# Side-chain substitutions in a minibinder against a RelE/ParE family toxin

The target was a type II toxin-antitoxin system RelE/ParE family toxin from a Terriglobia bacterium.

Target sequence: MSRYSVSPQAVDDLFEIWRLIARDDEEVADRVESEFYELFDTLGRMPGLGHQRSDLTRNKVLFFPLYSYLIVYQPGVNPIRIVTIIHGRRNVKRVLKERL

Starting binder: MSEEFREFFEELLRSGDSEKAIRFLERLYRAIPEAIEEFMREGGDDEFDELFVEMLIEQFQNMEELLSMLEKMLREQ

This is the structural model for those sequences.
Amino acid sequence: MSRYSVSPQAVDDLFEIWRLIARDDEEVADRVESEFYELFDTLGRMPGLGHQRSDLTRNKVLFFPLYSYLIVYQPGVNPIRIVTIIHGRRNVKRVLKERL
Amino acid sequence: MSEEFREFFEELLRSGDSEKAIRFLERLYRAIPEAIEEFMREGGDDEFDELFVEMLIEQFQNMEELLSMLEKMLREQ
């Protein structure tokens, strides 16, 4: 059984990230995608690893940056749940309001 | 580093299946200083969000402590 689940929103986010990188290099896009899944497994093993920001949201989520992206996940469920992935150039607070 | 964080680590290490995760985190930690320089660079319309950069800097600081503690725990095995 996997140590994590990926929400429909996060699946869409991963696909969009893959597409943006793949415009320049598909091999790089595949490697980055693979590293997202490696991170998700790592977070599933160590759910408390992410950063808490109660000033941004009352939802019980943690934040973990990977490259230019920010992973938002729920650590308090089993398996943990990957909620959304936000590009670091986007307005993080606005995206969180729309998705949480 | 919080006591809760330490407790999570100790439990994970007892499971005996954490080495791959730790090596992955080491790889990320070594990449962060260069990423911070790039992401803090401001020019034109391609600025990174202030909250994202703040979280990345904090992650770097926490990761150093984290990896030092994990390395000690691995040696004690």

Every structure and binding effect described here was predicted by computation, not measured.

## 1. Y29T+D46E+F48D

After Y29T+D46E+F48D, the binder was predicted to bind more tightly than the starting design. Binder F48 had packed against target S68, G88 and R89, whereas D48 only grazed G88, R90 and N91. Binder E46 lost its predecessor's backbone hydrogen bond to target R89, and position 29 made no steady contact in either form.

Elsewhere, binder E4 gained packing against target M46 and a hydrogen bond to the G48 backbone, while binder E11 paired with target R3. These new contacts, or an acid beside the arginine-rich loop, may have outweighed the losses. All three substitutions were kept.

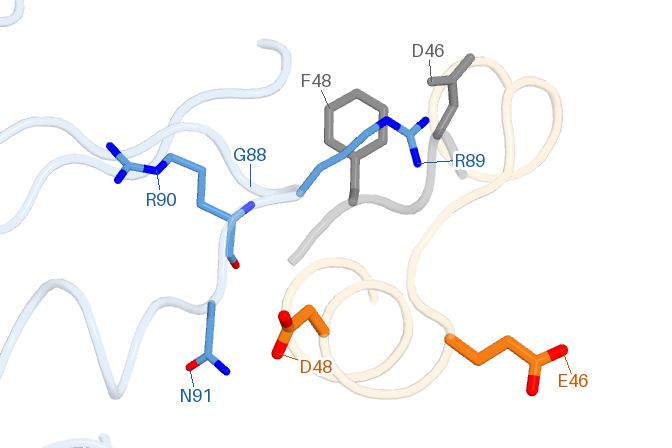
F48D and D46E near target G88, R89, R90 and N91, with old side chains in gray, new ones in orange and target residues in blue. In every panel, a dashed line is a polar contact in that particular model; only those that persist from model to model count as bonds in the text.

## 2. I36V+N62H

The I36V+N62H mutant performed worse in prediction than the best design so far. The binder shifted, and its H62 lay against target F64, whereas N62 had brushed target H51. Binder E11 lost its salt bridges to target R3 and R45, and binder K20 approached the like-charged R45, both plausible costs. Position 36 had no steady contact either way, and neither substitution could be blamed alone.

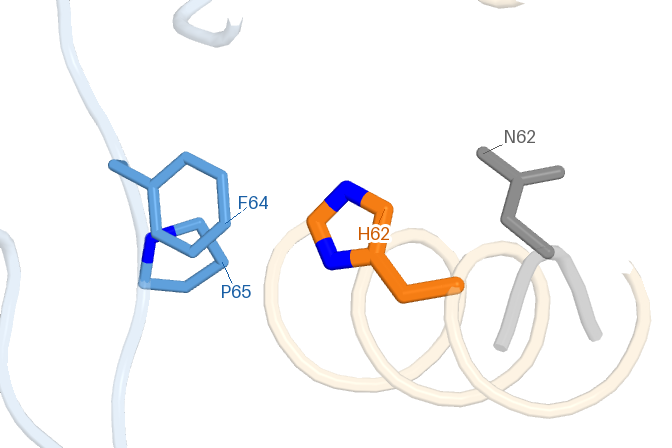
N62H beside target F64 and P65.

## 3. E4W+E58M+N62S

For E4W+E58M+N62S, predicted binding deteriorated sharply. The complex could not be modelled reliably, so only the old contacts offered clues. Binder E4 had hydrogen-bonded to the target's G48 backbone, and binder E58 and N62 had lain near target H51. Replacing both glutamates with largely nonpolar side chains may have disturbed recognition of this loop.

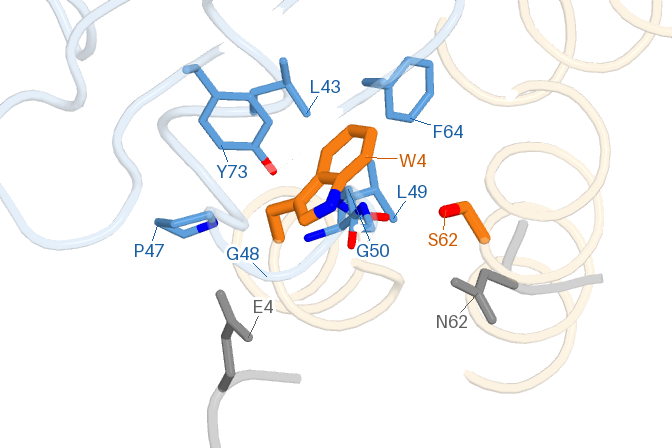
E4W and N62S overlaid on the earlier pose, near target G48, L49, H51 and F64.

## 4. S18A+F39I+G44E

With S18A+F39I+G44E, the binder was expected to hold the target more tightly. Binder I39 still packed against target R89, although it lost the G88 contact and backbone hydrogen bond made by F39. Binder E44 barely reached R89, and position 18 had no steady contact.

The gain appeared nearby, where binder D48 now packed against target R90 and hydrogen-bonded to the N91 backbone. A smaller residue at 39 may have let this region settle, though that was not tested alone. The mutant became the best design so far.

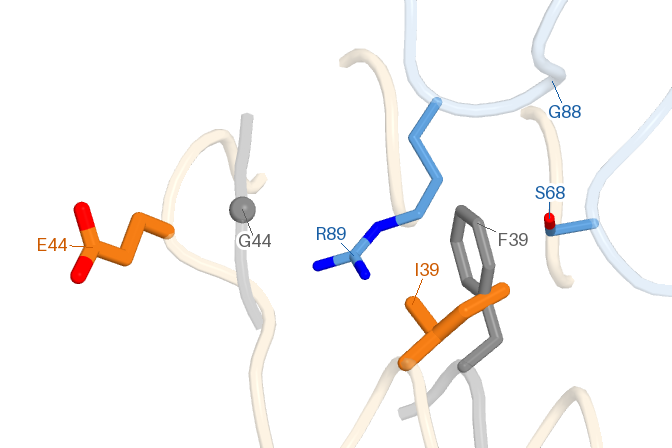
F39I and G44E beside target S68, G88 and R89.

## 5. I39E+F52S+L66V

Against the target, I39E+F52S+L66V was predicted to fare far worse than the best design so far. No dependable binding arrangement emerged. Binder F52 had rested among target P65, S68, L70 and G88, a surface that serine is too small to cover. That was a plausible main cause, but binder I39 and L66, which had packed against target R89 and M46 respectively, were replaced too.

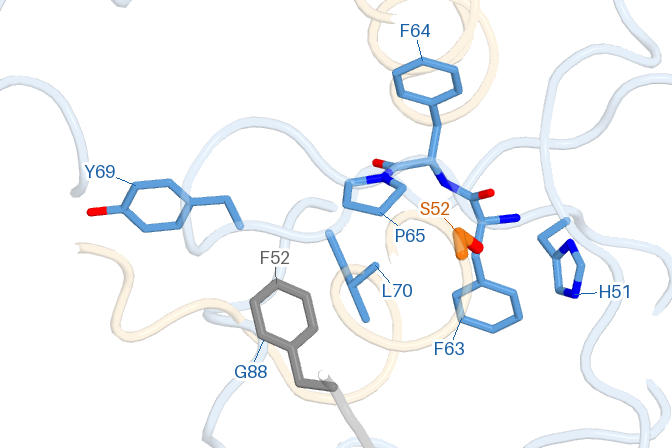
F52S overlaid on the earlier pose, among target residues including P65, Y69, L70 and G88.

## 6. E11Q+F24S+R27M

Modelled binding fell steeply for E11Q+F24S+R27M. Binder Q11 kept the size of glutamate but lacked the charge for its salt bridge to target R3. Binder S24 lost the packing of F24 along target E35, E38 and L39, and M27 lost the faint contact of R27 with target E38. A new salt bridge from binder E44 to target R89 apparently could not compensate.

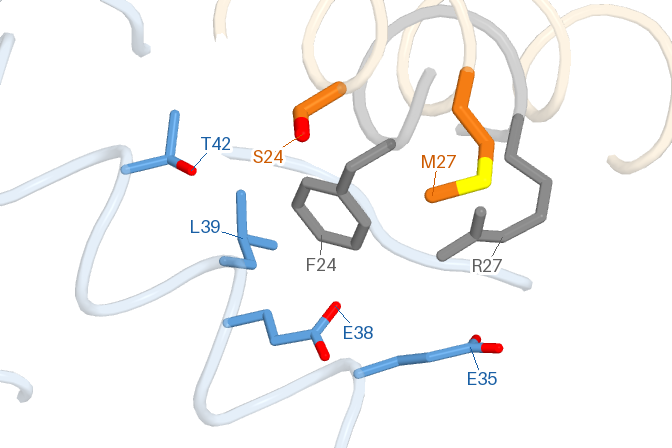
F24S and R27M opposite target E35, E38, L39 and T42.

## 7. E11I+L12Q+K20M

After E11I+L12Q+K20M, the binder was predicted to bind much more loosely. Neither I11 nor Q12 held a steady contact, and the salt bridge to target R3 was again lost. Binder M20 packed against target T42 and R45, but the binder moved, and its I39 and E42 let go of target R89. Added hydrophobic contact seemed a poor exchange for the lost charge pairs.

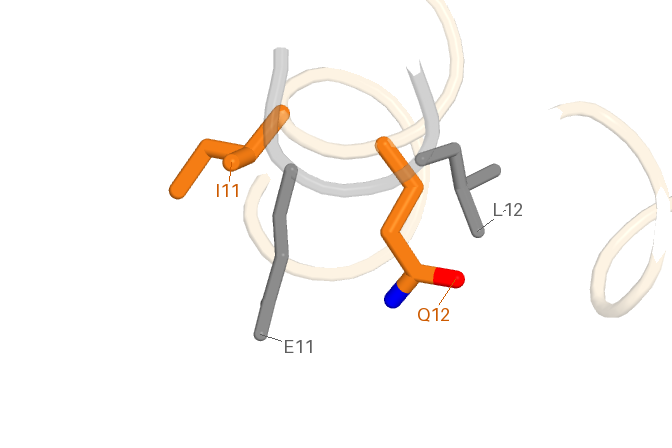
E11I and L12Q, with no target residue near enough to be drawn.

## 8. A21V+N62H

The A21V+N62H mutant outperformed the best design so far in prediction. Binder V21 lightly touched target T42 and R45, which alanine had not steadily reached, and binder H62 packed against target L49 and H51. Binder S15 and D17 gained polar contacts with target R45, and binder Q59 hydrogen-bonded to target H51.

N62H had also appeared in the second mutant, where it faced target F64 instead. Its effect therefore seemed to depend on the accompanying residues and the pose. Both substitutions were carried forward.

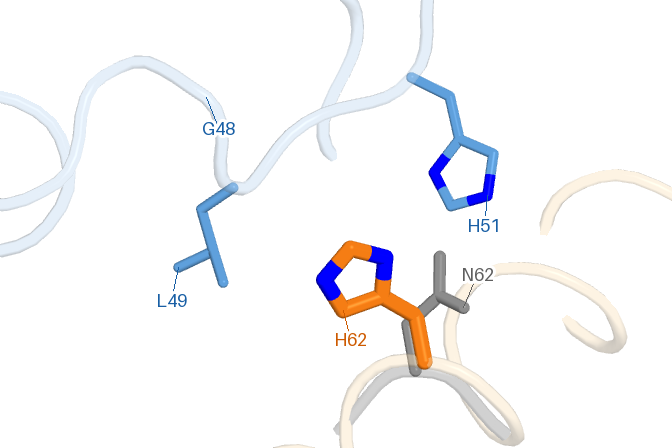
N62H beside target G48, L49 and H51.

## 9. L12M+F24H+L56E

For L12M+F24H+L56E, computed binding deteriorated. Binder H24 still packed against target E38 and L39 and added a hydrogen bond to T42, but no longer covered E35. Binder E56 placed a charge against nonpolar target P65, where leucine had been. Binder M12 made no steady contact, and binder E11 and S15 lost their bonds to target R45. Making two hydrophobic contacts more polar may have cost more than the new hydrogen bond returned.

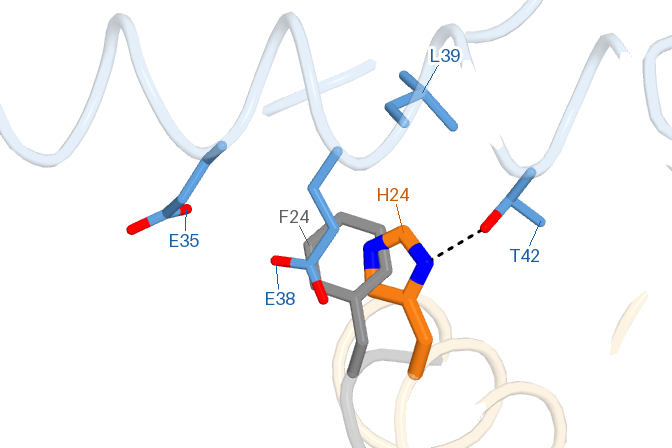
F24H against target E35, E38, L39 and T42.

## 10. F24W+R27F

After F24W+R27F, predicted binding was much looser. The bulkier binder W24 packed against target L39 and T42, leaving E35 and E38. Binder F27 could not keep the arginine's salt bridge to target E38 and only brushed target L66. Binder E4 also lost its hold on target M46 and G48. Extra aromatic surface apparently did not replace fit and charge complementarity.

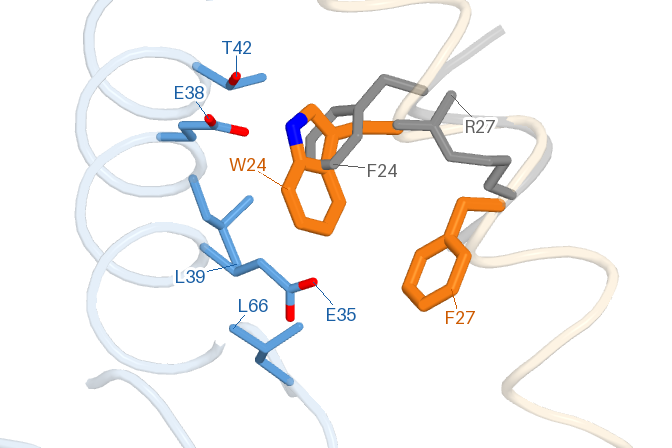
F24W and R27F near target E35, E38, L39, T42 and L66.

## 11. L12Q+S15T+D17G

L12Q+S15T+D17G was predicted to perform worse than the best design so far. All three original binder residues had met target R45: L12 lightly, S15 by a hydrogen bond and D17 by a salt bridge. None of the replacements made a steady contact, and binder E11 also parted from target R3. Stripping partners from these arginines was a likely cause.

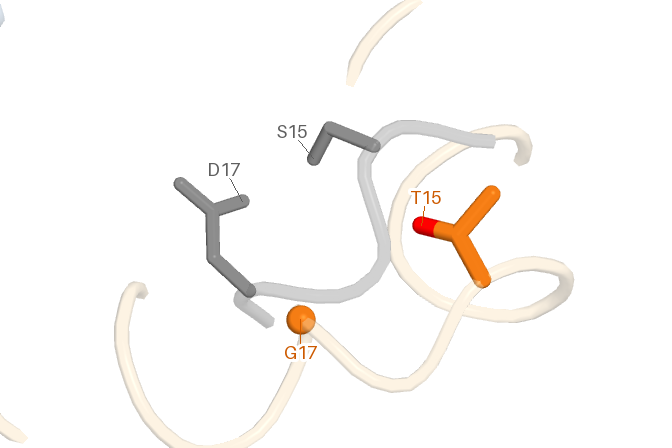
S15T and D17G, with no target residue within drawing distance.

## 12. S15E+I32M

For S15E+I32M, modelled binding improved. Binder E15 gave up the hydrogen bond to target R45 and only skimmed R3 and R45, although its charge suited that basic patch. Binder M32 reached target F64, which isoleucine had not steadily contacted. Binder L28 also gained F64, and binder F52 gained target Y69 and L70. The longer, flexible methionine may have completed this hydrophobic cluster, but its share could not be separated. Both substitutions were kept.

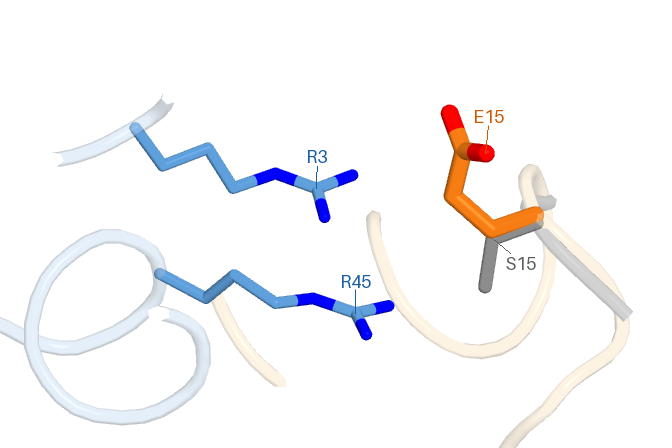
S15E near target R3 and R45.

## 13. L12A+L25H

With L12A+L25H, the binder was expected to bind far more loosely. Binder L25 had lightly touched target T42 and L49, whereas H25 made no steady contact. Binder A12 now packed against target M46, while binder E4 lost M46 and G48. Removing two leucines may have altered how the binder's first two helices packed together and met the target.

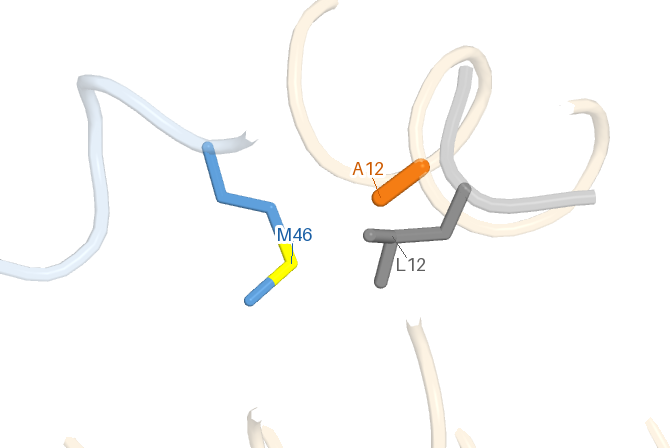
L12A beside target M46.

## 14. D17W+I39W

The D17W+I39W mutant fell far below the best design so far in prediction. Binder W17 packed against target R45 but sacrificed the salt bridge. Binder W39 spread over target S68, G88 and R89, yet binder E4 lost target M46 and G48, and binder F8 lost target R45. The larger rings may have gained local contact at the expense of the overall fit.

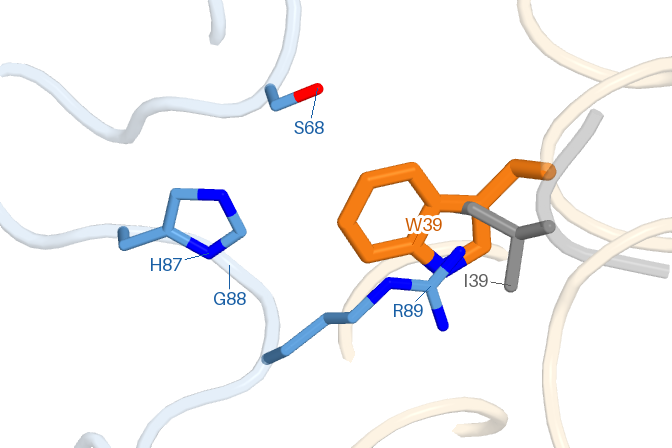
I39W against target S68, H87, G88 and R89.

## 15. L25H+I36V+M63L

Predicted binding deteriorated greatly for L25H+I36V+M63L. Binder L63 preserved the methionine's packing against target L49 and F64, and position 36 still had no steady contact. Binder H25 again failed to engage, and binder E4 and F8 lost the same contacts as in the previous mutant. The substituted residues' own contacts explained little of so large a decline.

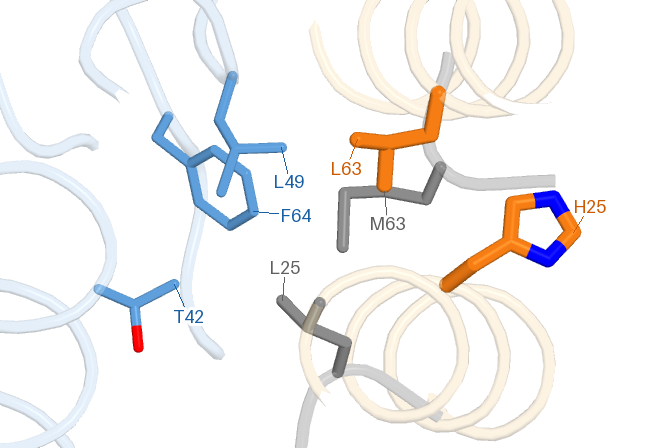
M63L and L25H near target T42, L49 and F64.

## 16. L25H+E54D+E58A

After L25H+E54D+E58A, the binder was predicted to bind much more weakly. Binder D54 kept the salt bridge to target R53. Binder A58 still packed against target H51, but lost the glutamate's hydrogen bond to it and its salt bridge to R53. Binder H25 once more made no steady contact. Every L25H mutant had fared very poorly, suggesting a need for leucine's nonpolar packing, although the substitution was never tested alone.

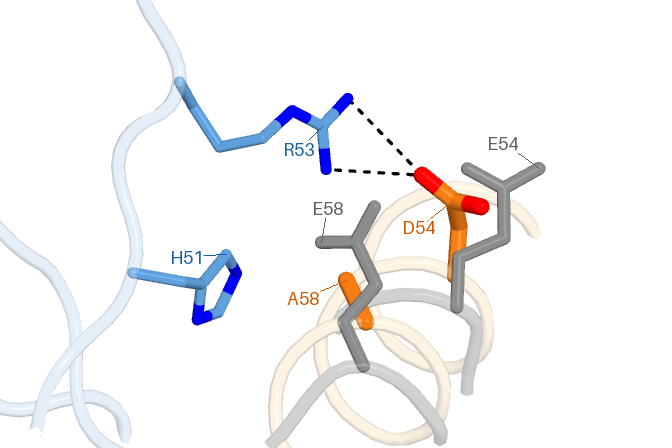
E58A and E54D beside target H51 and R53.

## What the target favored

The best design overall was the twelfth mutant, carrying S15E+S18A+A21V+Y29T+I32M+F39I+G44E+D46E+F48D+N62H. It was predicted to bind far better than the starting design, with a confidently modelled interface.

Final binder: MSEEFREFFEELLREGDAEKVIRFLERLTRAMPEAIEEIMREGEDEEDDELFVEMLIEQFQHMEELLSMLEKMLREQ

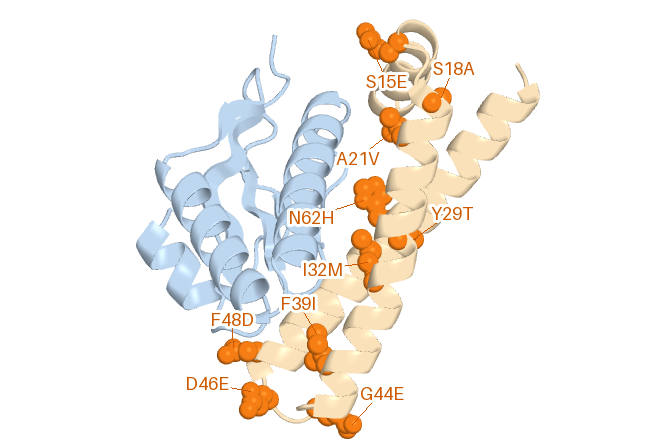
The final complex, with the target pale blue, the binder pale orange and the substituted side chains as orange spheres.

The predictions favored a hydrophobic center. Binder F52 and M55 covered the target surface around F63, P65 and L70, while binder L28, M32 and M63 met target F64. Binder F24 lay along target E38 and L39, and a moderately sized I39 rested against target R89.

Around this center, they favored acids facing the target's arginines: binder E11 for R3 and R45, D17 for R45, E54 and E58 for R53, and E42 and D49 for R89. Binder E4, D48, Q59 and H62 supplied hydrogen bonds to the backbone of target loops.

The predictions disfavored mutants that removed acids at binder positions 4, 11, 17 or 58, shrank F52, introduced tryptophan, or replaced L12, F24 or L25. Because substitutions always came in groups, these preferences remained inferences, but added bulk or a single new contact repeatedly failed to make up for a disturbed fit.